# Design review: a nanobody against a Salinivibrio STAS domain

The nanobody covered a patch near the N-terminus of a STAS domain-containing protein from Salinivibrio, comprising the first strand, nearby loops and one face of a helix.

Target sequence: MVIALGESLDISQVQQVKAEWEAKKTDNQTYVIDASQLGRVDGAGLQLLLGLVLSCDDLQWQNVPDCLHTSAQHAGMTTLLKLNT

Starting nanobody: QVQLQESGGGLVQPGGSLRLSCAASGFTFPKSLMSWVRQAPGEGREWVSGIIYNGDFKDYADSVKGRFTIARDNVKNTLYLLMDSLKSDDTAVYYCAKLRILLLSGSTGNVESWGQGTQVTVSS

Predicted starting complex, target first:
């Protein structure tokens, strides 16, 4: 299963995205997050991503951009988001 | 400002084909997540297909799998829906939509912006 992120992930979007994720996620499924086009993420966006990571047994990142790495480092969330490589 | 303009709809007989186009402006189209959604008379909106930035992942509603193909041209900033083997229950207004995120099977809850729609009518 692929989860593709858009250009931004912020407070204006997270409630709808969270609701759809909770309604549609499947247990025992591998999810891959494609973040290649993400250019802006705020603290609400990081909390949403943490919720996705914590709700999945098997979640992998693909194409993590510098902006996500930097935002996660600034927030102290790199390990929590499983962005250590 | 996001602008999406659909074209290519029309009247076609069952078994026929159409190609819908959606001209996009006001955003970085090559970085976007795009979809087609349709609305039949008297019904709610139904997600048809979605496509990621480079086109490496495409998804379709079961009702159109094998008959419809979504495609994008990131040079011309244009989204396409190639419709083959059209049936009467494909009759609908077809909307181009820009998505916030592409999750699992698509829904209309993730739509950031809608086009105005183009009418497709399949009748003998």
């Amino acid at each position: 299963m692929v989860i593709a992120l858009g250009e931004s992930l912020d407070i204006s979007q997270v409630q709808q995205v969270k609701a759809e994720w909770e309604a549609k996620k499947t247990d025992n499924q591998t999810y891959v997050i494609d973040a290649s086009q993400l250019g802006r993420v705020d603290g609400a966006g990081l909390q949403l991503l943490l919720g996705l990571v914590l709700s999945c047994d098997d979640l992998q990142w693909q194409n993590v951009p510098d902006c996500l790495h930097t935002s996660a480092q600034h927030a102290g969330m790199t390990t929590l988001l499983k962005l250590n490589t | 400002q996001v602008q999406l303009q659909e074209s290519g709809g029309g009247l076609v007989q069952p078994g026929g084909s159409l190609r819908l186009s959606c001209a996009a402006s006001g955003f970085t189209f090559p970085k976007s997540l795009m979809s087609w959604v349709r609305q039949a008379p008297g019904e709610g909106r139904e997600w048809v297909s979605g496509i990621i930035y480079n086109g490496d992942f495409k998804d379709y509603a079961d009702s159109v799998k094998g008959r419809f193909t979504i495609a994008r041209d990131n040079v011309k900033n244009t989204l396409y829906l190639l419709m083959d083997s059209l049936k009467s229950d494909d009759t609908a207004v077809y909307y181009c939509a820009k998505l916030r995120i592409l999750l699992l099977s698509g829904s209309t809850g993730n739509v950031e912006s809608w086009g105005q729609g183009t009418q497709v009518t399949v009748s003998s």

All structures and binding outcomes here were predicted, and none was measured. Numbering runs sequentially along each chain, without an antibody scheme. Each design mutated the baseline, meaning the best nanobody so far, and was compared with it.

## 1. T108W

Relative to the baseline, T108W did not appreciably alter the predicted association. Thr108 in CDR3 had no stable contact, and tryptophan only grazed target Lys24, so its large ring apparently found little to rest on. The starting design remained the baseline.

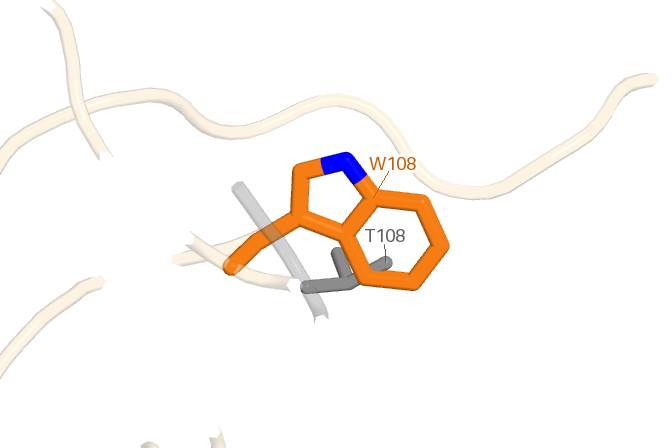
T108W, with the old side chain gray and the new one orange; target residues, blue in close-ups, are too distant to appear here. Each close-up shows one of several predicted models, with close polar atoms joined by dashes; the discussion ignores those that don't recur across predictions.

## 2. Y53V

After Y53V, predicted affinity was much lower. Tyr53 in CDR2 had hydrogen-bonded to the target backbone at Leu5 and Asp34 and rested against Gln37. The variant had no reliable binding pose, perhaps because valine is short and lacks a hydroxyl group.

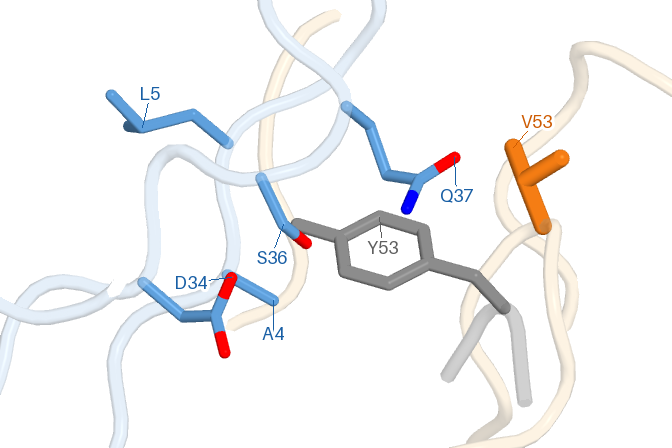
Y53V beside target Ala4, Leu5, Asp34, Ser36 and Gln37.

## 3. K31W and L33F

The prediction for K31W with L33F was that binding fell sharply. In CDR1, Lys31 had lain against target Glu7 and Gln37, and Leu33 against target Ala4, Leu5 and Gly6. The variant could not be placed with confidence. The rings may have crowded the interface, but their effects were not separated.

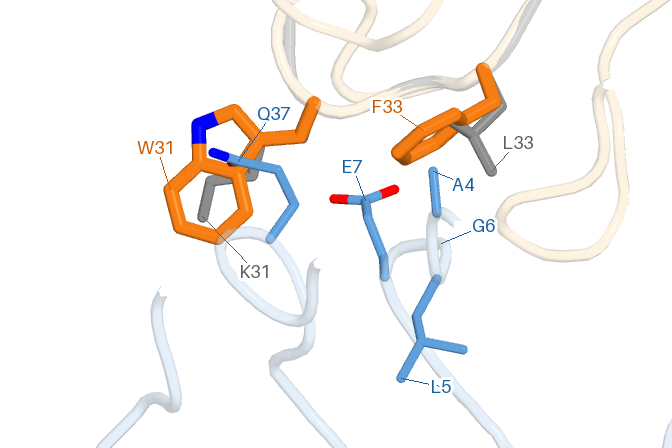
K31W and L33F overlaid on the earlier pose, near target Ala4, Leu5, Gly6, Glu7 and Gln37.

## 4. I101V and N110D

I101V with N110D left the modelled association about the same. In CDR3, the shorter Val101 kept target Leu5 and Val17 but lost Ile3. Asp110, like the asparagine before it, only skimmed the target helix. Neither mutation was kept.

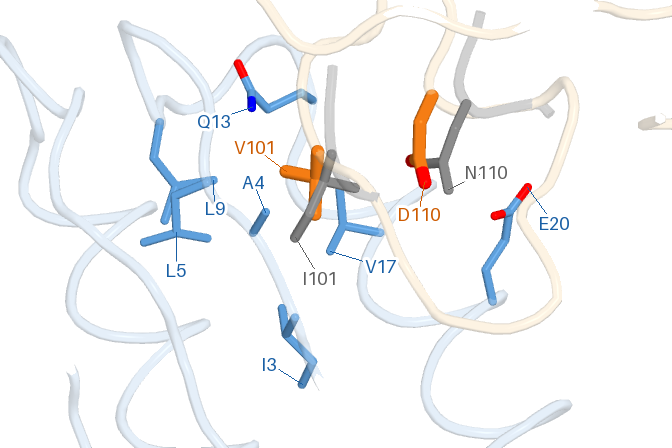
I101V and N110D near target Ile3, Leu5, Val17 and Glu20.

## 5. Y53W and G109H

After Y53W and G109H, predicted affinity was higher, and this design became the baseline. Trp53 traded tyrosine's hydrogen bonds for packing against target Ala4, Asp34 and Gln37. Gly109 had only brushed target Gln16, whereas His109 lay against Gln13 and Gln16 and hydrogen-bonded to Gln13 and Glu20. Binder Arg100 also reached target Ile11, and binder Leu104 reached target Trp21. The broader ring, the new polar bonds or both could account for the gain.

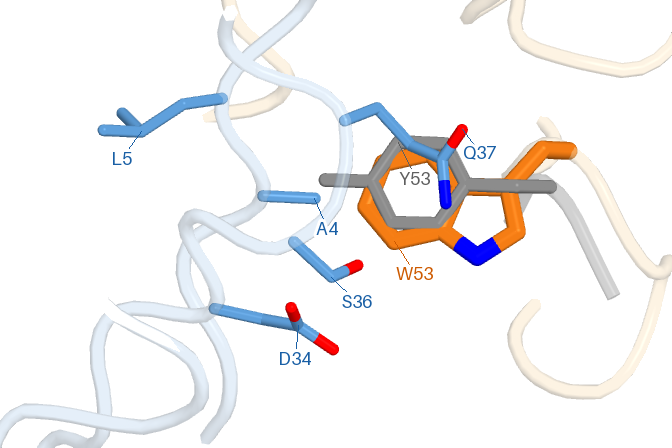
Y53W beside target Ala4, Leu5, Asp34, Ser36 and Gln37.

## 6. L33P and H109G

For L33P with H109G, computed binding was far down, and no dependable pose emerged. Glycine removed the side chain that had bonded to target Gln13 and Glu20. Proline restricts the backbone and may have disturbed the fit against target Ala4, Leu5 and Gly6. Either could have contributed.

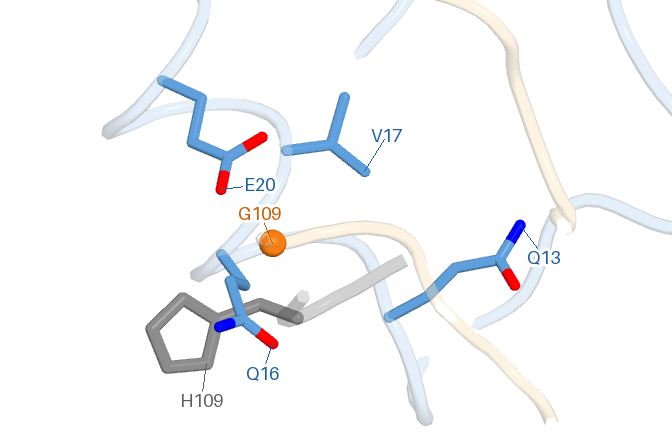
H109G near target Gln13, Gln16, Val17 and Glu20.

## 7. L33I and L103E

Relative to the baseline, L33I with L103E greatly weakened the predicted association. Ile33 kept leucine's partners. Leu103 in CDR3 had nestled against target Ile3, Trp21 and Leu52; glutamate kept only Ile3 and added a backbone hydrogen bond to target Lys24. Binder Ile101 exchanged target Ile3 for Leu9, and binder Leu104 lost target Lys24. A charge on a hydrophobic patch is a plausible cause, though L103E was not tested alone.

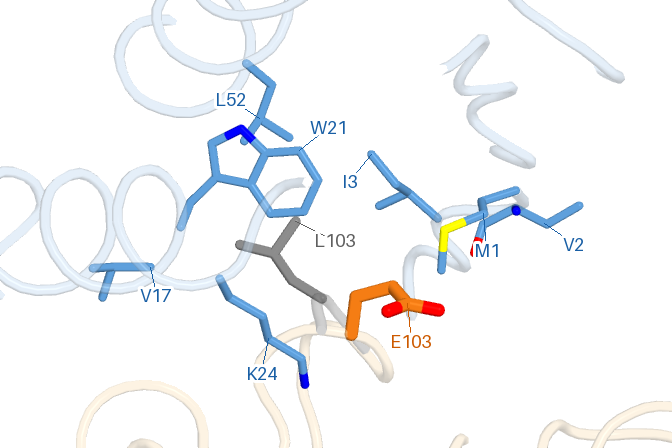
L103E among target Ile3, Trp21, Lys24 and Leu52.

## 8. I101L

After I101L, expected affinity was lower. Ile101 had touched target Ile3 and Leu5, and leucine kept only Leu5, while binder Leu104 lost target Trp21 and Lys24. Valine had also lost Ile3 in design 4 without an evident penalty, so leucine's different branching, and its effect on the loop, may have mattered more.

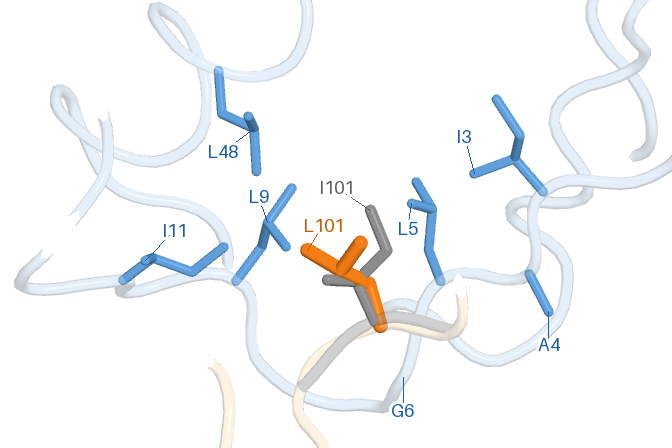
I101L among target Ile3, Leu5, Leu9, Ile11 and Leu48.

## 9. L33F and G106R

The prediction for L33F with G106R was a steep drop in binding, with no trustworthy pose. Gly106 in CDR3 had scarcely met target Lys24, and arginine could have brought like charges together. Phenylalanine may also have been too large for Leu33's place against target Ala4, Leu5 and Gly6.

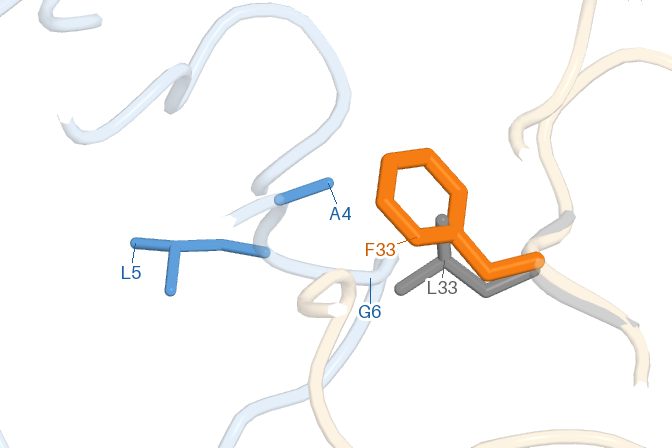
L33F overlaid on the earlier pose, beside target Ala4, Leu5 and Gly6.

## 10. S105V

S105V weakened the modelled association. Ser105 in CDR3 had made a backbone hydrogen bond to target Lys24, which Val105 only grazed, and binder Ile101 lost target Ile3. The branched side chain may have favored a less suitable loop shape.

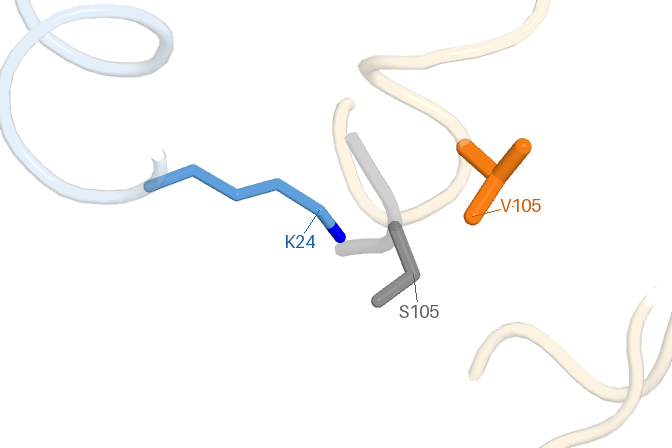
S105V beside target Lys24.

## 11. L33Y and S105R

After L33Y and S105R, predicted affinity was far lower, and the pose was uncertain. Tyrosine added bulk where Leu33 had met target Ala4, Leu5 and Gly6. Arginine put a positive charge where Ser105 had bonded to target Lys24. Crowding and repulsion were both possible.

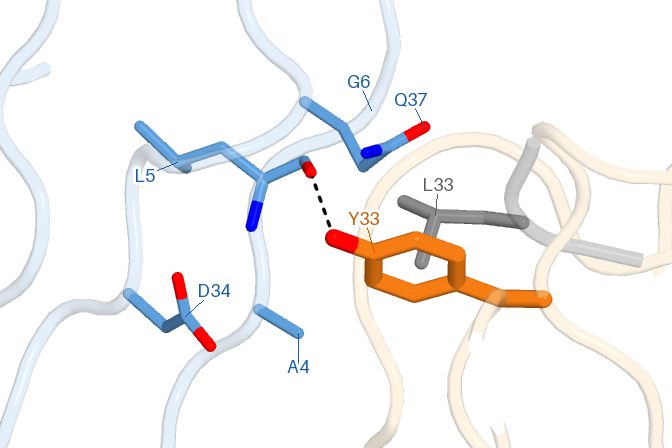
L33Y near target Ala4, Leu5, Gly6, Asp34 and Gln37.

## 12. L102V

For L102V, computed binding was sharply down. Leu102 in CDR3 had paired backbone to backbone with target Ala4, and the variant had no convincing pose. Valine has the same backbone groups, so that contact alone does not explain the loss.

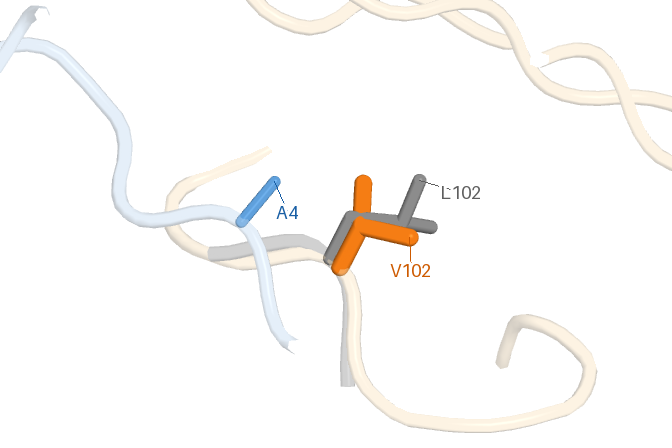
L102V beside target Ala4.

## 13. F57Y and S107G

Relative to the baseline, F57Y with S107G strengthened the predicted association, and both were carried forward. Phe57 in CDR2 had lacked a steady partner, while Tyr57 rested on target Val2. Gly107 gave up serine's hydrogen bond to target Glu20. The new packing, or glycine's extra backbone freedom, may have outweighed that loss.

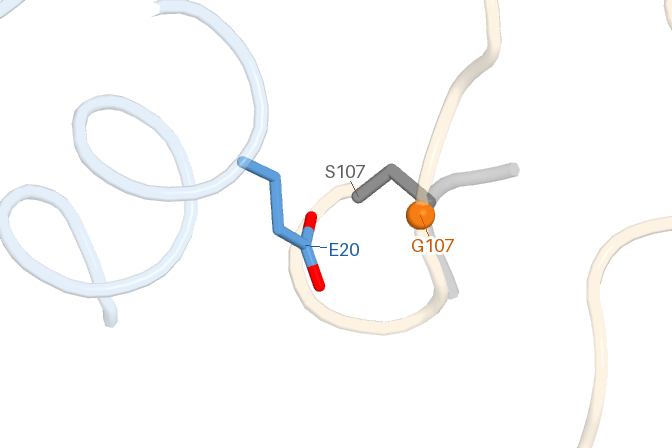
S107G beside target Glu20.

## 14. L33Y

After L33Y alone, predicted affinity was much lower. Leucine's fit against target Ala4, Leu5 and Gly6 gave way to an unreliable pose. This mutation was thus damaging by itself, probably because an aromatic ring had too little room against the target's main chain.

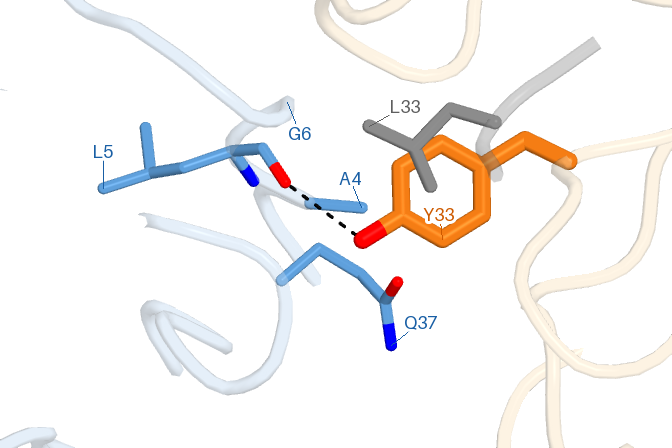
L33Y near target Ala4, Leu5, Gly6 and Gln37.

## 15. I52L and Y57D

The prediction for I52L with Y57D was that binding went down. Binder position 52 only brushed target Ala4 with either side chain. Asp57 lost the contact with target Val2, and binder Leu104 lost target Tyr31. A short, charged residue is a poor partner for valine, although I52L may have shared responsibility.

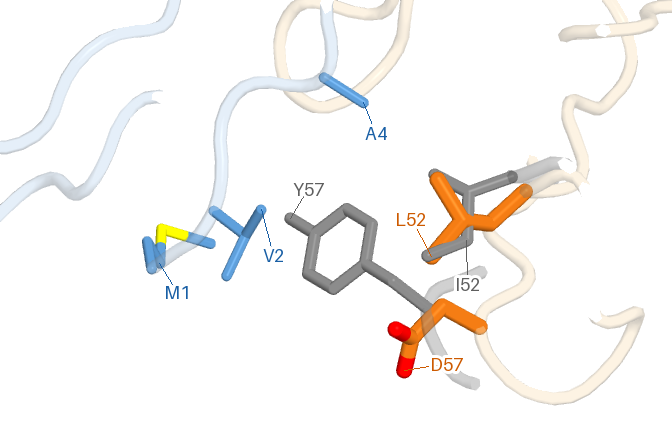
I52L and Y57D near target Met1, Val2 and Ala4.

## 16. L102I

L102I greatly weakened the modelled association. The backbone bond to target Ala4 survived, but binder Leu104 lost target Tyr31 and binder Ser105 lost its packing against target Lys24. Isoleucine and valine both branch next to the backbone, which suggests that this shape fitted poorly here.

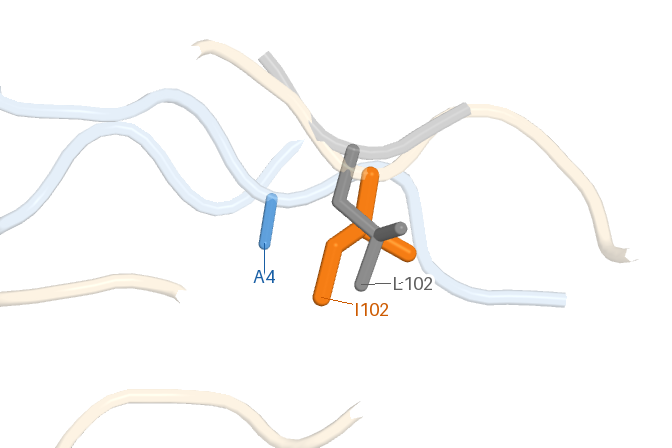
L102I beside target Ala4.

## 17. T108W

After T108W, predicted affinity was higher, making this the baseline. Thr108 had hardly reached target Glu20, but Trp108 lay against Glu20, Trp21, Lys24 and Leu52. Binder Leu103 gained target Tyr31, and binder Leu104 gained packing and a backbone pairing with target Val2. In exchange, binder Tyr57 lost target Val2, and binder Ile101 lost target Ile3 and Leu48.

The same mutation had been neutral in design 1, so its value depended on the rest of the nanobody. The adjacent Gly107 may have let the ring turn toward the helices, but no design isolated that effect.

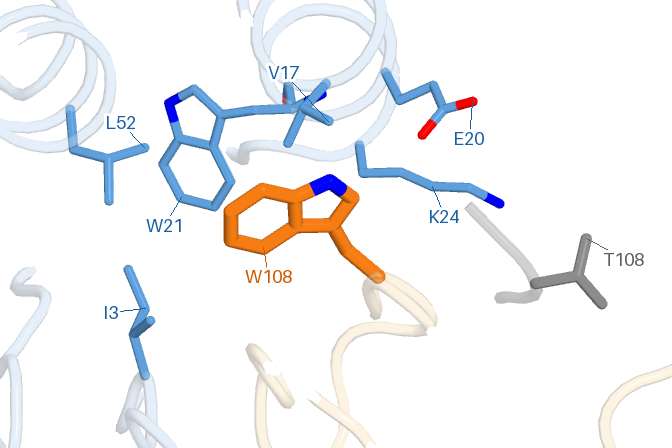
T108W with the old binder overlaid on the new pose, near target Glu20, Trp21, Lys24 and Leu52.

## 18. T28N and W108D

For T28N with W108D, computed binding was far down. Asn28 in CDR1 lost a faint contact with target Glu7, and Asp108 lost all of tryptophan's packing. The pose shifted: binder His109 gained target Gln16, but Leu103 and Leu104 parted from target Tyr31 and Val2, respectively. Replacing the ring with an acid near target Glu20 was the likelier cause, though it was not tested separately.

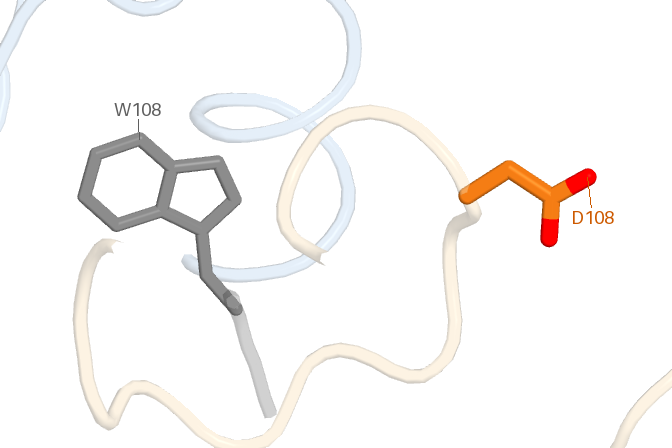
W108D with the old binder overlaid on the new pose and no target residue near enough to draw.

## The best design and what the target favors

Design 17 ranked highest, with predicted binding far better than the start and a confidently modelled interface. It carried Y53W, F57Y, S107G, T108W and G109H.

Final nanobody: QVQLQESGGGLVQPGGSLRLSCAASGFTFPKSLMSWVRQAPGEGREWVSGIIWNGDYKDYADSVKGRFTIARDNVKNTLYLLMDSLKSDDTAVYYCAKLRILLLSGGWHNVESWGQGTQVTVSS

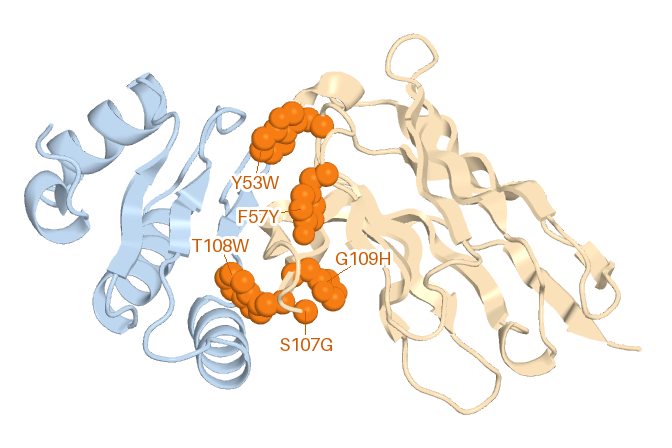
The final complex, with the target pale blue, the binder pale orange and side chains that differ from the start as orange spheres.

The predictions favored a CDR3 running along the target's first strand and the following loop, with binder Arg100, Leu102 and Leu104 pairing backbones with target Gly6, Ala4 and Val2. Arg100 also formed a salt bridge with target Asp10. Hydrophobic side chains lay between them: Ile101 against target Leu5 and Leu9, and Leu103 against target Trp21 and Tyr31.

Around that core, the predictions favored leucine at binder position 33 and large aromatics at 53, against target Ala4, Asp34 and Gln37, and at 108, against the helices when the loop allowed it. Tyr57, Gly107 and His109 arrived in favorable pairs, so their individual worth remained unknown.

On the binder, the predictions argued against aromatics at 33, valine at 53 or 105, leucine at 101, and valine or isoleucine at 102. Paired mutations also cast doubt on proline at 33 and acids at 57, 103 and 108.